Designing a minibinder against a Streptomyces HxlR family regulator

The starting design is a three-helix, 77-residue minibinder that lays its third helix across a DNA-binding HxlR family transcriptional regulator from Streptomyces.

Starting design: MSERLERAVAEVIEIMDRLEEGELSLVEMARRAQEVVEGYVADTEAAGELDEGEVRSLRRFVAWQTFYYLVKAARQQ

Target: MVHRRDDPNVCGVTAAISVIEGKWKTMLLWLLESGPQRPAALRRKAPGLTEKVLTVALREMEADGLVHREVHDVLPPKTVYSLTEFGRELAEALAPLSGWGHRRLEKMARAEAAAS

Folding the sequences together gives this model.
């Protein structure tokens, strides 16, 4: 089942998961935990991440309130992204949930081995 | 981010790419990602460069990526 971000009938858990949809958003969240970064720096730290994909992901994360985009008034304009307080709260919430997910994969591996 | 940590992250990204290309199952991806973490820890200990903050950061990265793919797979079922 695919949920849209603006669907008023989606539950809170599904709404939270929807904001990390897409290959790169959890990585970008992780990279930005160390502090504000320019797009070029994010790309260097994420091999395979193209400029177009990065731009779309960051704009979606901004729309979801996870990152803050600051444009410095210089020539040429300098853009820096950082986590909002809400983005940091999401990062903290992912840790225990990801631990549970890892244990689920361990259970799946044992069940597959037993069924062989 | 240290050079060793950057290499470990790149290895995890390659594992994720292989998962997406259908070369690995979720269980295989999780196992290989954990092996990257354990190799990173062993290598940094041997070099006398172990940084507990970087270990936690790498484990956190792997955990988040693994969770993303677990959720993605569940939604396709």
């Amino acid at each position: 089942m695919v949920h849209r971000r603006d669907d008023p009938n989606v539950c809170g858990v599904t709404a939270a998961i929807s904001v990390i949809e897409g290959k790169w958003k959890t990585m970008l969240l992780w990279l930005l935990e160390s502090g504000p970064q320019r797009p070029a720096a994010l790309r260097r730290k994420a091999p395979g991440l193209t400029e177009k994909v990065l731009t779309v992901a960051l704009r979606e994360m901004e729309a979801d309130g996870l990152v803050h985009r600051e444009v410095h008034d210089v020539l040429p304009p300098k853009t820096v992204y950082s986590l909002t307080e809400f983005g940091r709260e999401l990062a903290e919430a992912l840790a225990p949930l990801s631990g549970w997910g890892h244990r689920r994969l361990e259970k799946m591996a044992r069940a597959e081995a037993a069924a062989s | 981010m240290s050079e060793r940590l950057e290499r470990a992250v790149a290895e995890v990204i390659e594992i994720m790419d292989r998962l997406e290309e259908g070369e690995l199952s979720l269980v295989e991806m999780a196992r290989r990602a954990q092996e990257v973490v354990e190799g990173y820890v062993a290598d940094t200990e041997a070099a006398g460069e172990l940084d507990e903050g970087e270990v936690r950061s790498l484990r956190r990265f792997v955990a988040w990526q693994t969770f993303y793919y677990l959720v993605k797979a569940a939604r396709q079922q």

On that helix, F61 and W64 gather around target W30, F67 meets target L97 and S98, and R60 pairs with target E33 and E92. Helix 1 offers D17 and E20 to target K23, while helix 2 touches target A109. All structures and binding effects here are computed, not measured. Each candidate mutates the baseline, the best binder so far.

1. What do I13V, A63N and Y68V do? I13 rests on target M27 and A46, A63 grazes target S98, and Y68 lies against target G22 and K23, hydrogen-bonding to the latter's backbone. The candidate is predicted to bind more tightly and becomes the baseline. V13 meets target K23, N63 settles against target S98, and V68 sits loosely near target I17 and I20. Binder Q65 trades its hydrogen bond to target T26 for one to the K23 backbone, perhaps compensating for the tyrosine.

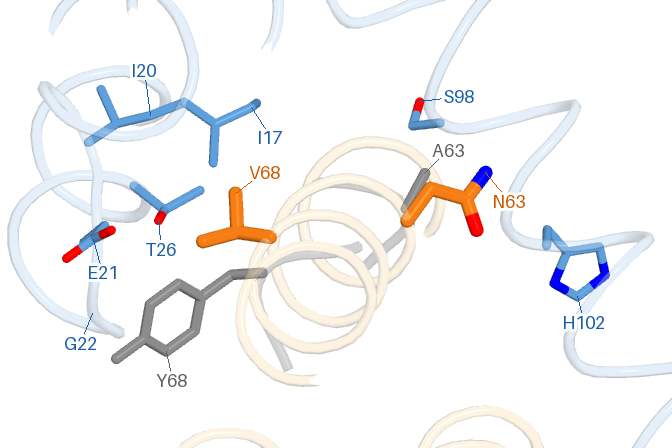
Y68V and A63N near target I17, I20, G22 and S98, with old side chains gray, new ones orange and target residues blue. In every panel, a dashed line is a polar contact in that particular model; the text follows the consensus of the predictions, so the two can differ.

2. How do F67E and L70K fare? F67 covers target I17, L94, L97 and S98, and L70 touches target G101 and L105. Predicted binding is far weaker, with no reliable placement of the binder. Charges probably suit this largely nonpolar surface poorly.

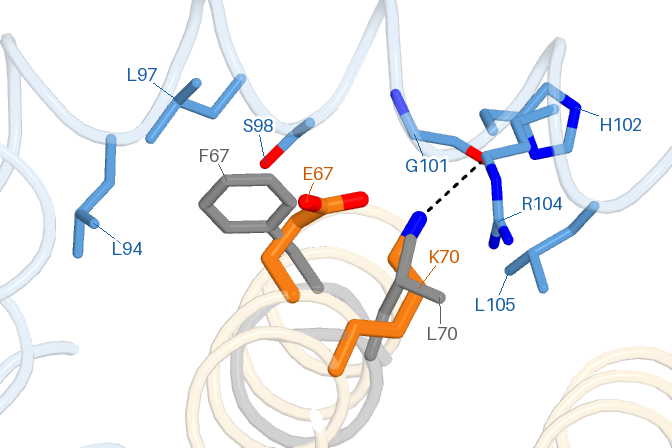
F67E and L70K beside target L94, L97, G101 and L105.

3. What follows from Q34E, L50Y and W64L? Q34 hydrogen-bonds to target H102, loop residue L50 has no lasting contact, and W64 nestles among target T26, L29, W30, E33, A91 and L94. This candidate is predicted to bind far more weakly, and its position is uncertain. Losing the broad tryptophan ring is the likeliest cause, though it is not tested alone.

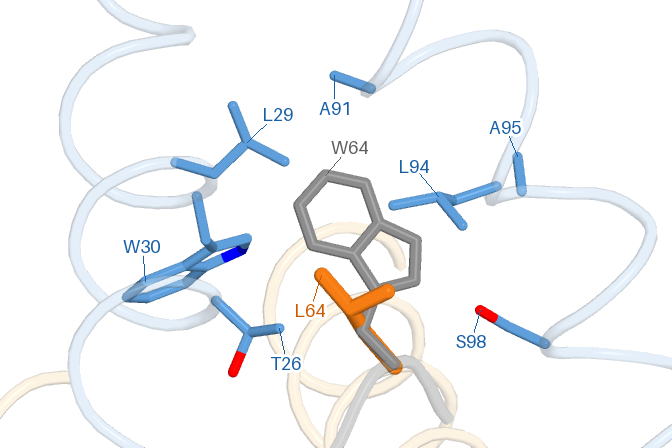
W64L among target L29, W30, A91 and L94.

4. What about E20Q with V68M? E20 forms a salt bridge with target K23, and V68 skims the surface around target I17 and I20. Much weaker binding is predicted, without a dependable structure. The lost charge, crowding by methionine, or both could be responsible.

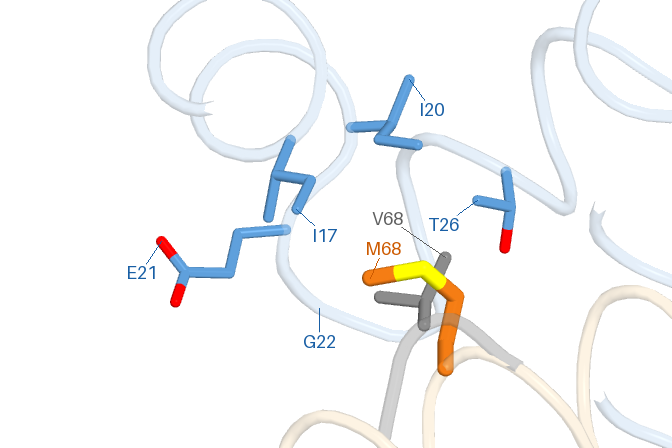
V68M near target I17, I20 and T26.

5. How do V71T and R75E affect the end of helix 3? V71 touches target I17, and R75 pairs with target E21. The candidate is predicted to bind more weakly. T71 keeps its contact, but E75 only brushes target T14, so the missing salt bridge is a plausible cause.

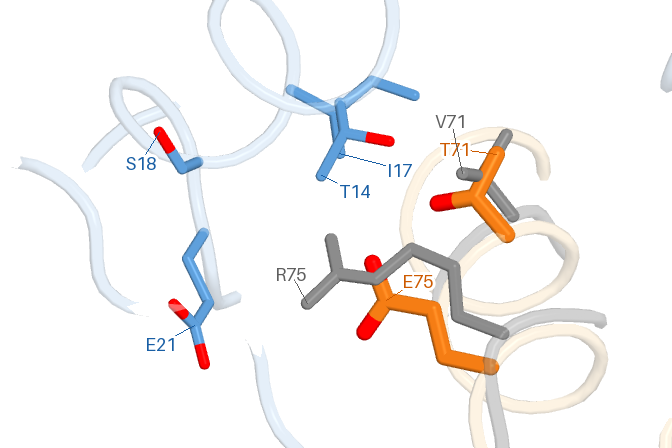
R75E and V71T beside target T14, I17 and E21.

6. What does Q65N do alone? Q65 lies against target K23 and T26 and hydrogen-bonds to the K23 backbone. With this side chain one carbon shorter, the design is predicted to bind far more weakly and cannot be placed reliably. Asparagine may be too short for that bond and too polar to compensate through packing.

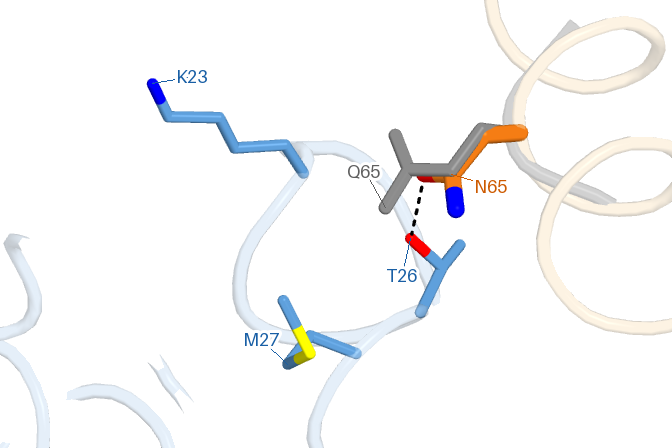
Q65N near target K23, T26 and M27.

7. What happens with R60K, Y69K and L70F? R60 pairs with target E33 and hydrogen-bonds to the target's A91 backbone, Y69 grazes target G22 and K23, and L70 meets target G101 and L105. Predicted binding weakens greatly. No trustworthy arrangement emerges, so the contacts cannot single out a cause.

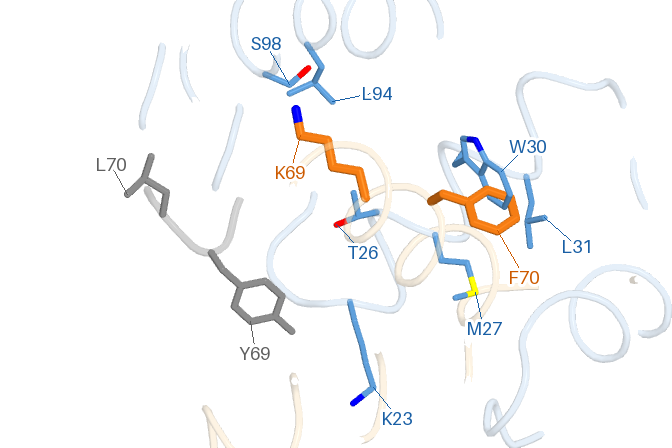
L70F and Y69K, laid onto the baseline's pose, with target K23, T26, W30 and L94.

8. And R60K with V68A and R75W? The arginines pair with target E33 and E21 respectively, while V68 lightly touches the patch around target I20. This combination is predicted to bind more weakly. K60 keeps its salt bridge and meets target W30 but lacks the bond to target A91. A68 remains loose, and W75 gives up its salt bridge to lean on target I17. The lost polar contacts may outweigh the new packing.

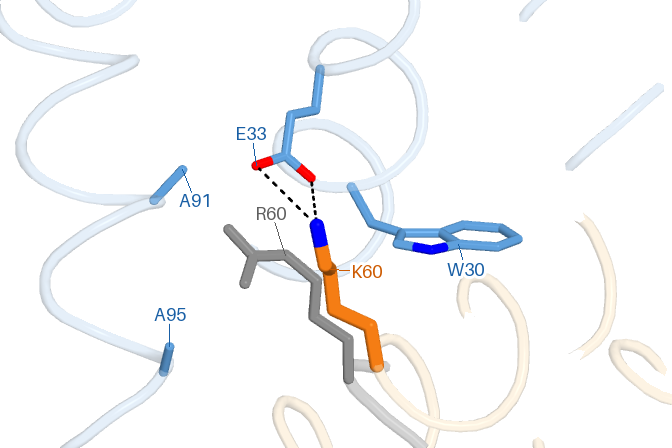
R60K near target W30, E33 and A91.

9. Where do R60Q and Y69N lead? R60 links target E33 and A91, and Y69 brushes target G22 and K23. The prediction is far weaker binding. Q60 keeps only a hydrogen bond to target E33, N69 has no stable partner, and binder E20 loses its salt bridge to target K23. Reduced charge pairing probably contributes.

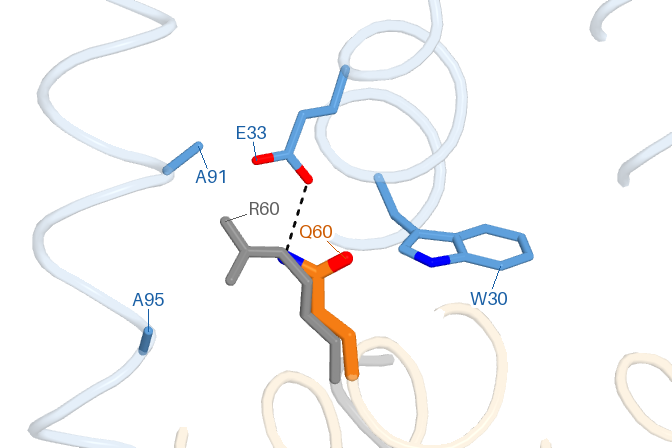
R60Q beside target W30, E33 and A91.

10. What comes of E6Q and Q65L? E6, on helix 1, grazes target P47, while Q65 touches target T26 and bonds to the target's K23 backbone. Tighter binding is predicted, and both mutations enter the baseline. Q6 stays peripheral, near target R44 and P47. L65 lies against target K23 and T26 without the hydrogen bond, suggesting that nonpolar packing can replace it.

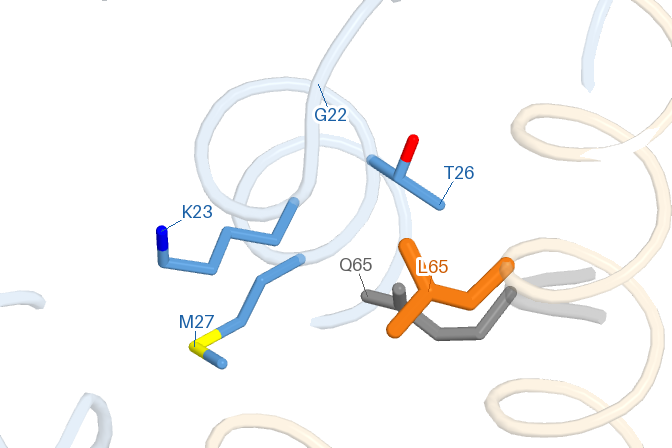
Q65L near target G22, K23, T26 and M27.

11. How does the binder respond to V68R and A74K? V68 now rests on target I17 and I20, and A74 has no regular contact. It is predicted to bind much more weakly. R68 shifts to target G22, K74 approaches target R104, and binder Y69 loses a hydrogen bond to the target's K23 backbone. Lost nonpolar contact and charge repulsion may both matter.

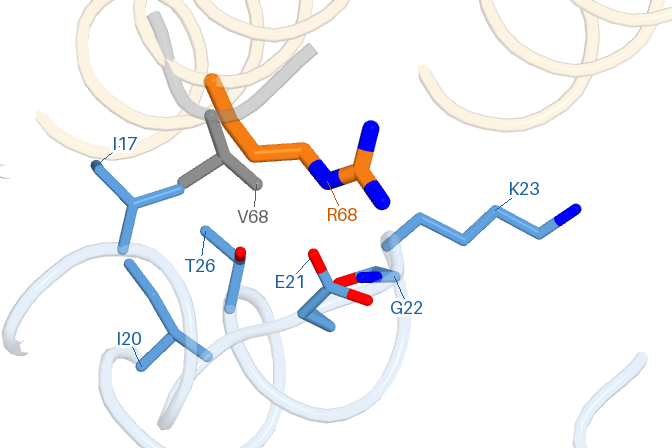
V68R beside target I17, I20 and G22.

12. Does T66K change anything? T66, on helix 3, has no persistent contact in this baseline. The candidate is predicted to bind more tightly and is carried forward. K66 hydrogen-bonds to target H102, as binder Q34 ceases to, and lies along target L105. Its greater reach probably helps.

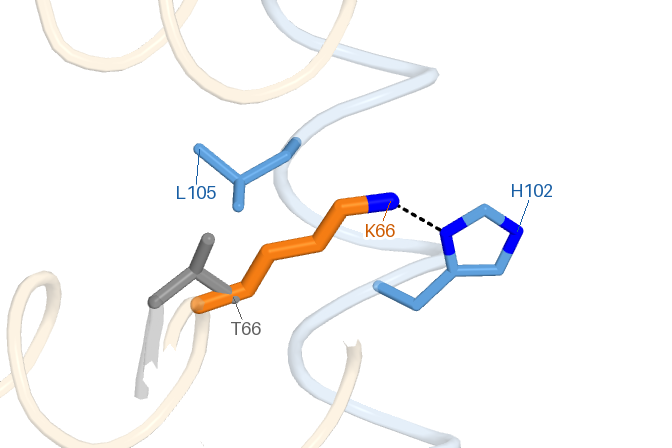
T66K with target H102 and L105.

13. What is the effect of V9A, L65K and L70R? V9 touches target M27 and W30, L65 target K23 and T26, and L70 target R104. Binding is predicted to be far weaker, with no credible bound structure. Both new positive charges would sit beside positive target residues, and alanine may leave a gap.

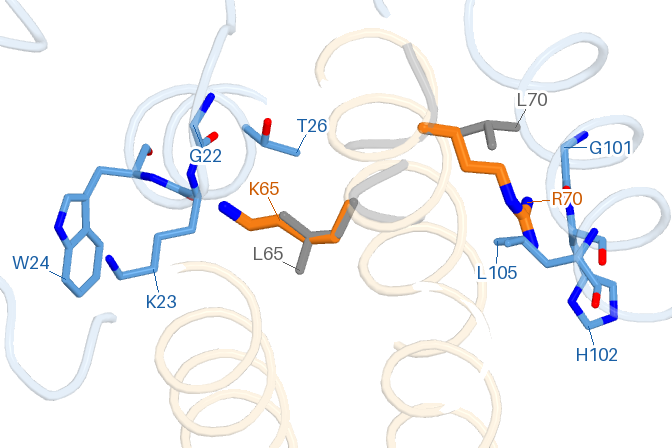
L65K and L70R, laid onto the baseline's pose, with target K23, T26, G101 and L105.

14. How do Q6M, V9S and L58E play out? Q6 skims target R44 and P47, V9 sits against target M27 and W30, and L58 grazes that tryptophan. This candidate is predicted to bind far more weakly. M6 stays marginal, while S9 hydrogen-bonds to the target's K45 backbone and E58 to target W30. These bonds apparently cannot repay a more polar environment around the ring and the lost salt bridge from binder E20 to target K23.

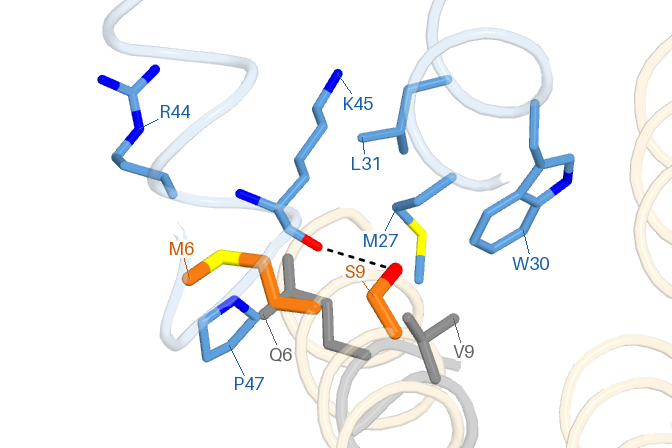
V9S and Q6M near target M27, W30, R44 and K45.

15. What do L26K, F67V and V71Y bring? L26, on helix 2, brushes target L105, F67 spans target I17, L94, L97 and S98, and V71 shares target I17. Much weaker binding is predicted. Y71 adds contacts with target V13 and T14, but K26 finds no steady partner and V67 misses target I17 and L94. Valine may underfill that site.

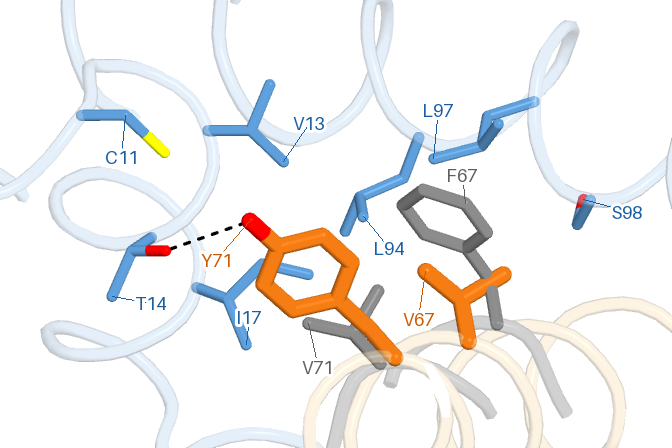
F67V and V71Y among target T14, I17, L94 and L97.

16. What of F67M with V68E? F67 occupies the same patch, and V68 touches target I17 and I20. The candidate is predicted to bind more weakly. M67 loses target I17, while E68 lies against target E21 and hydrogen-bonds to the target's G22 backbone. Uncovering the isoleucines and bringing two acids together are plausible costs.

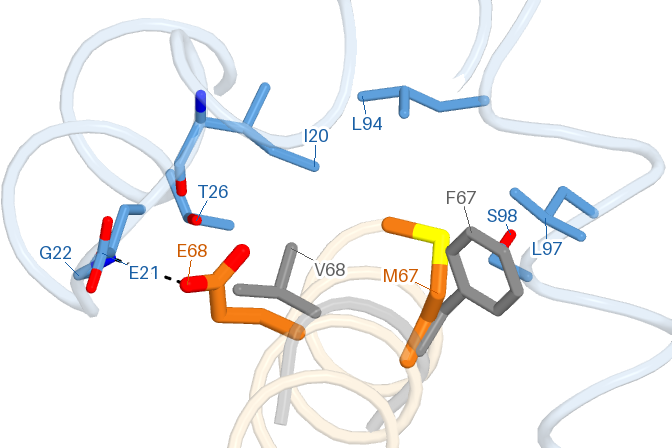
F67M and V68E near target I20, E21, G22 and L97.

17. How do D17E, K66E and F67L compare with the baseline? D17 pairs with target K23, K66 reaches target H102 and L105, and F67 covers target I17, L94, L97 and S98. The candidate is predicted to bind more tightly, and all three mutations are kept. E17 touches target K23 without a salt bridge, E66 retains both partners, and L67 gives up only target L94. The contacts do not clearly explain the gain, but they suggest that position 66 accepts either charge.

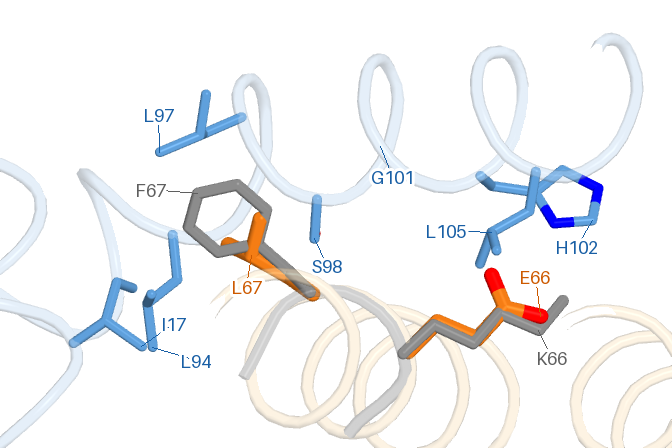
F67L and K66E with target I17, L97, H102 and L105.

This last candidate is the best overall and is predicted to bind far more tightly than the starting design. It carries E6Q, I13V, D17E, A63N, Q65L, T66E, F67L and Y68V.

Final design: MSERLQRAVAEVVEIMERLEEGELSLVEMARRAQEVVEGYVADTEAAGELDEGEVRSLRRFVNWLELVYLVKAARQQ

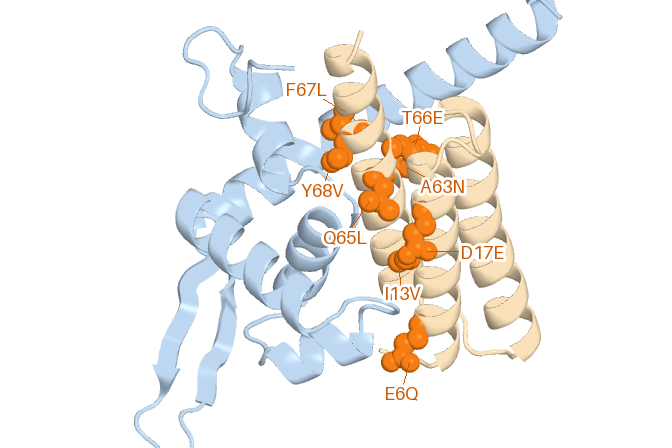
The final complex, with the target pale blue, the binder pale orange and side chains that differ from the start as orange spheres.

The predictions favor a nonpolar center carried by helix 3, although most mutations come in groups and individual preferences remain inferences. Aromatic F61 and W64, helped by V9, surround target W30. Leucine suits position 65, against target K23 and T26. Leucine or phenylalanine at 67, with valines at 68 and 71, covers the patch around target I17.

At the rim, the predictions favor an acid at 20 for target K23, arginine at 60 for target E33 and A91, and a long hydrogen-bonding side chain at 66 for target H102. R75 is less certain: candidates replacing it fare worse, yet it ends up near the like-charged target R4, without its salt bridge.

The changes to avoid are those that accompany weaker predicted binding: shrinking V9 or W64, asparagine at 65, valine at 67, and charges at 65, 67, 68 or 70. New hydrogen bonds do not reliably make up for lost nonpolar contact.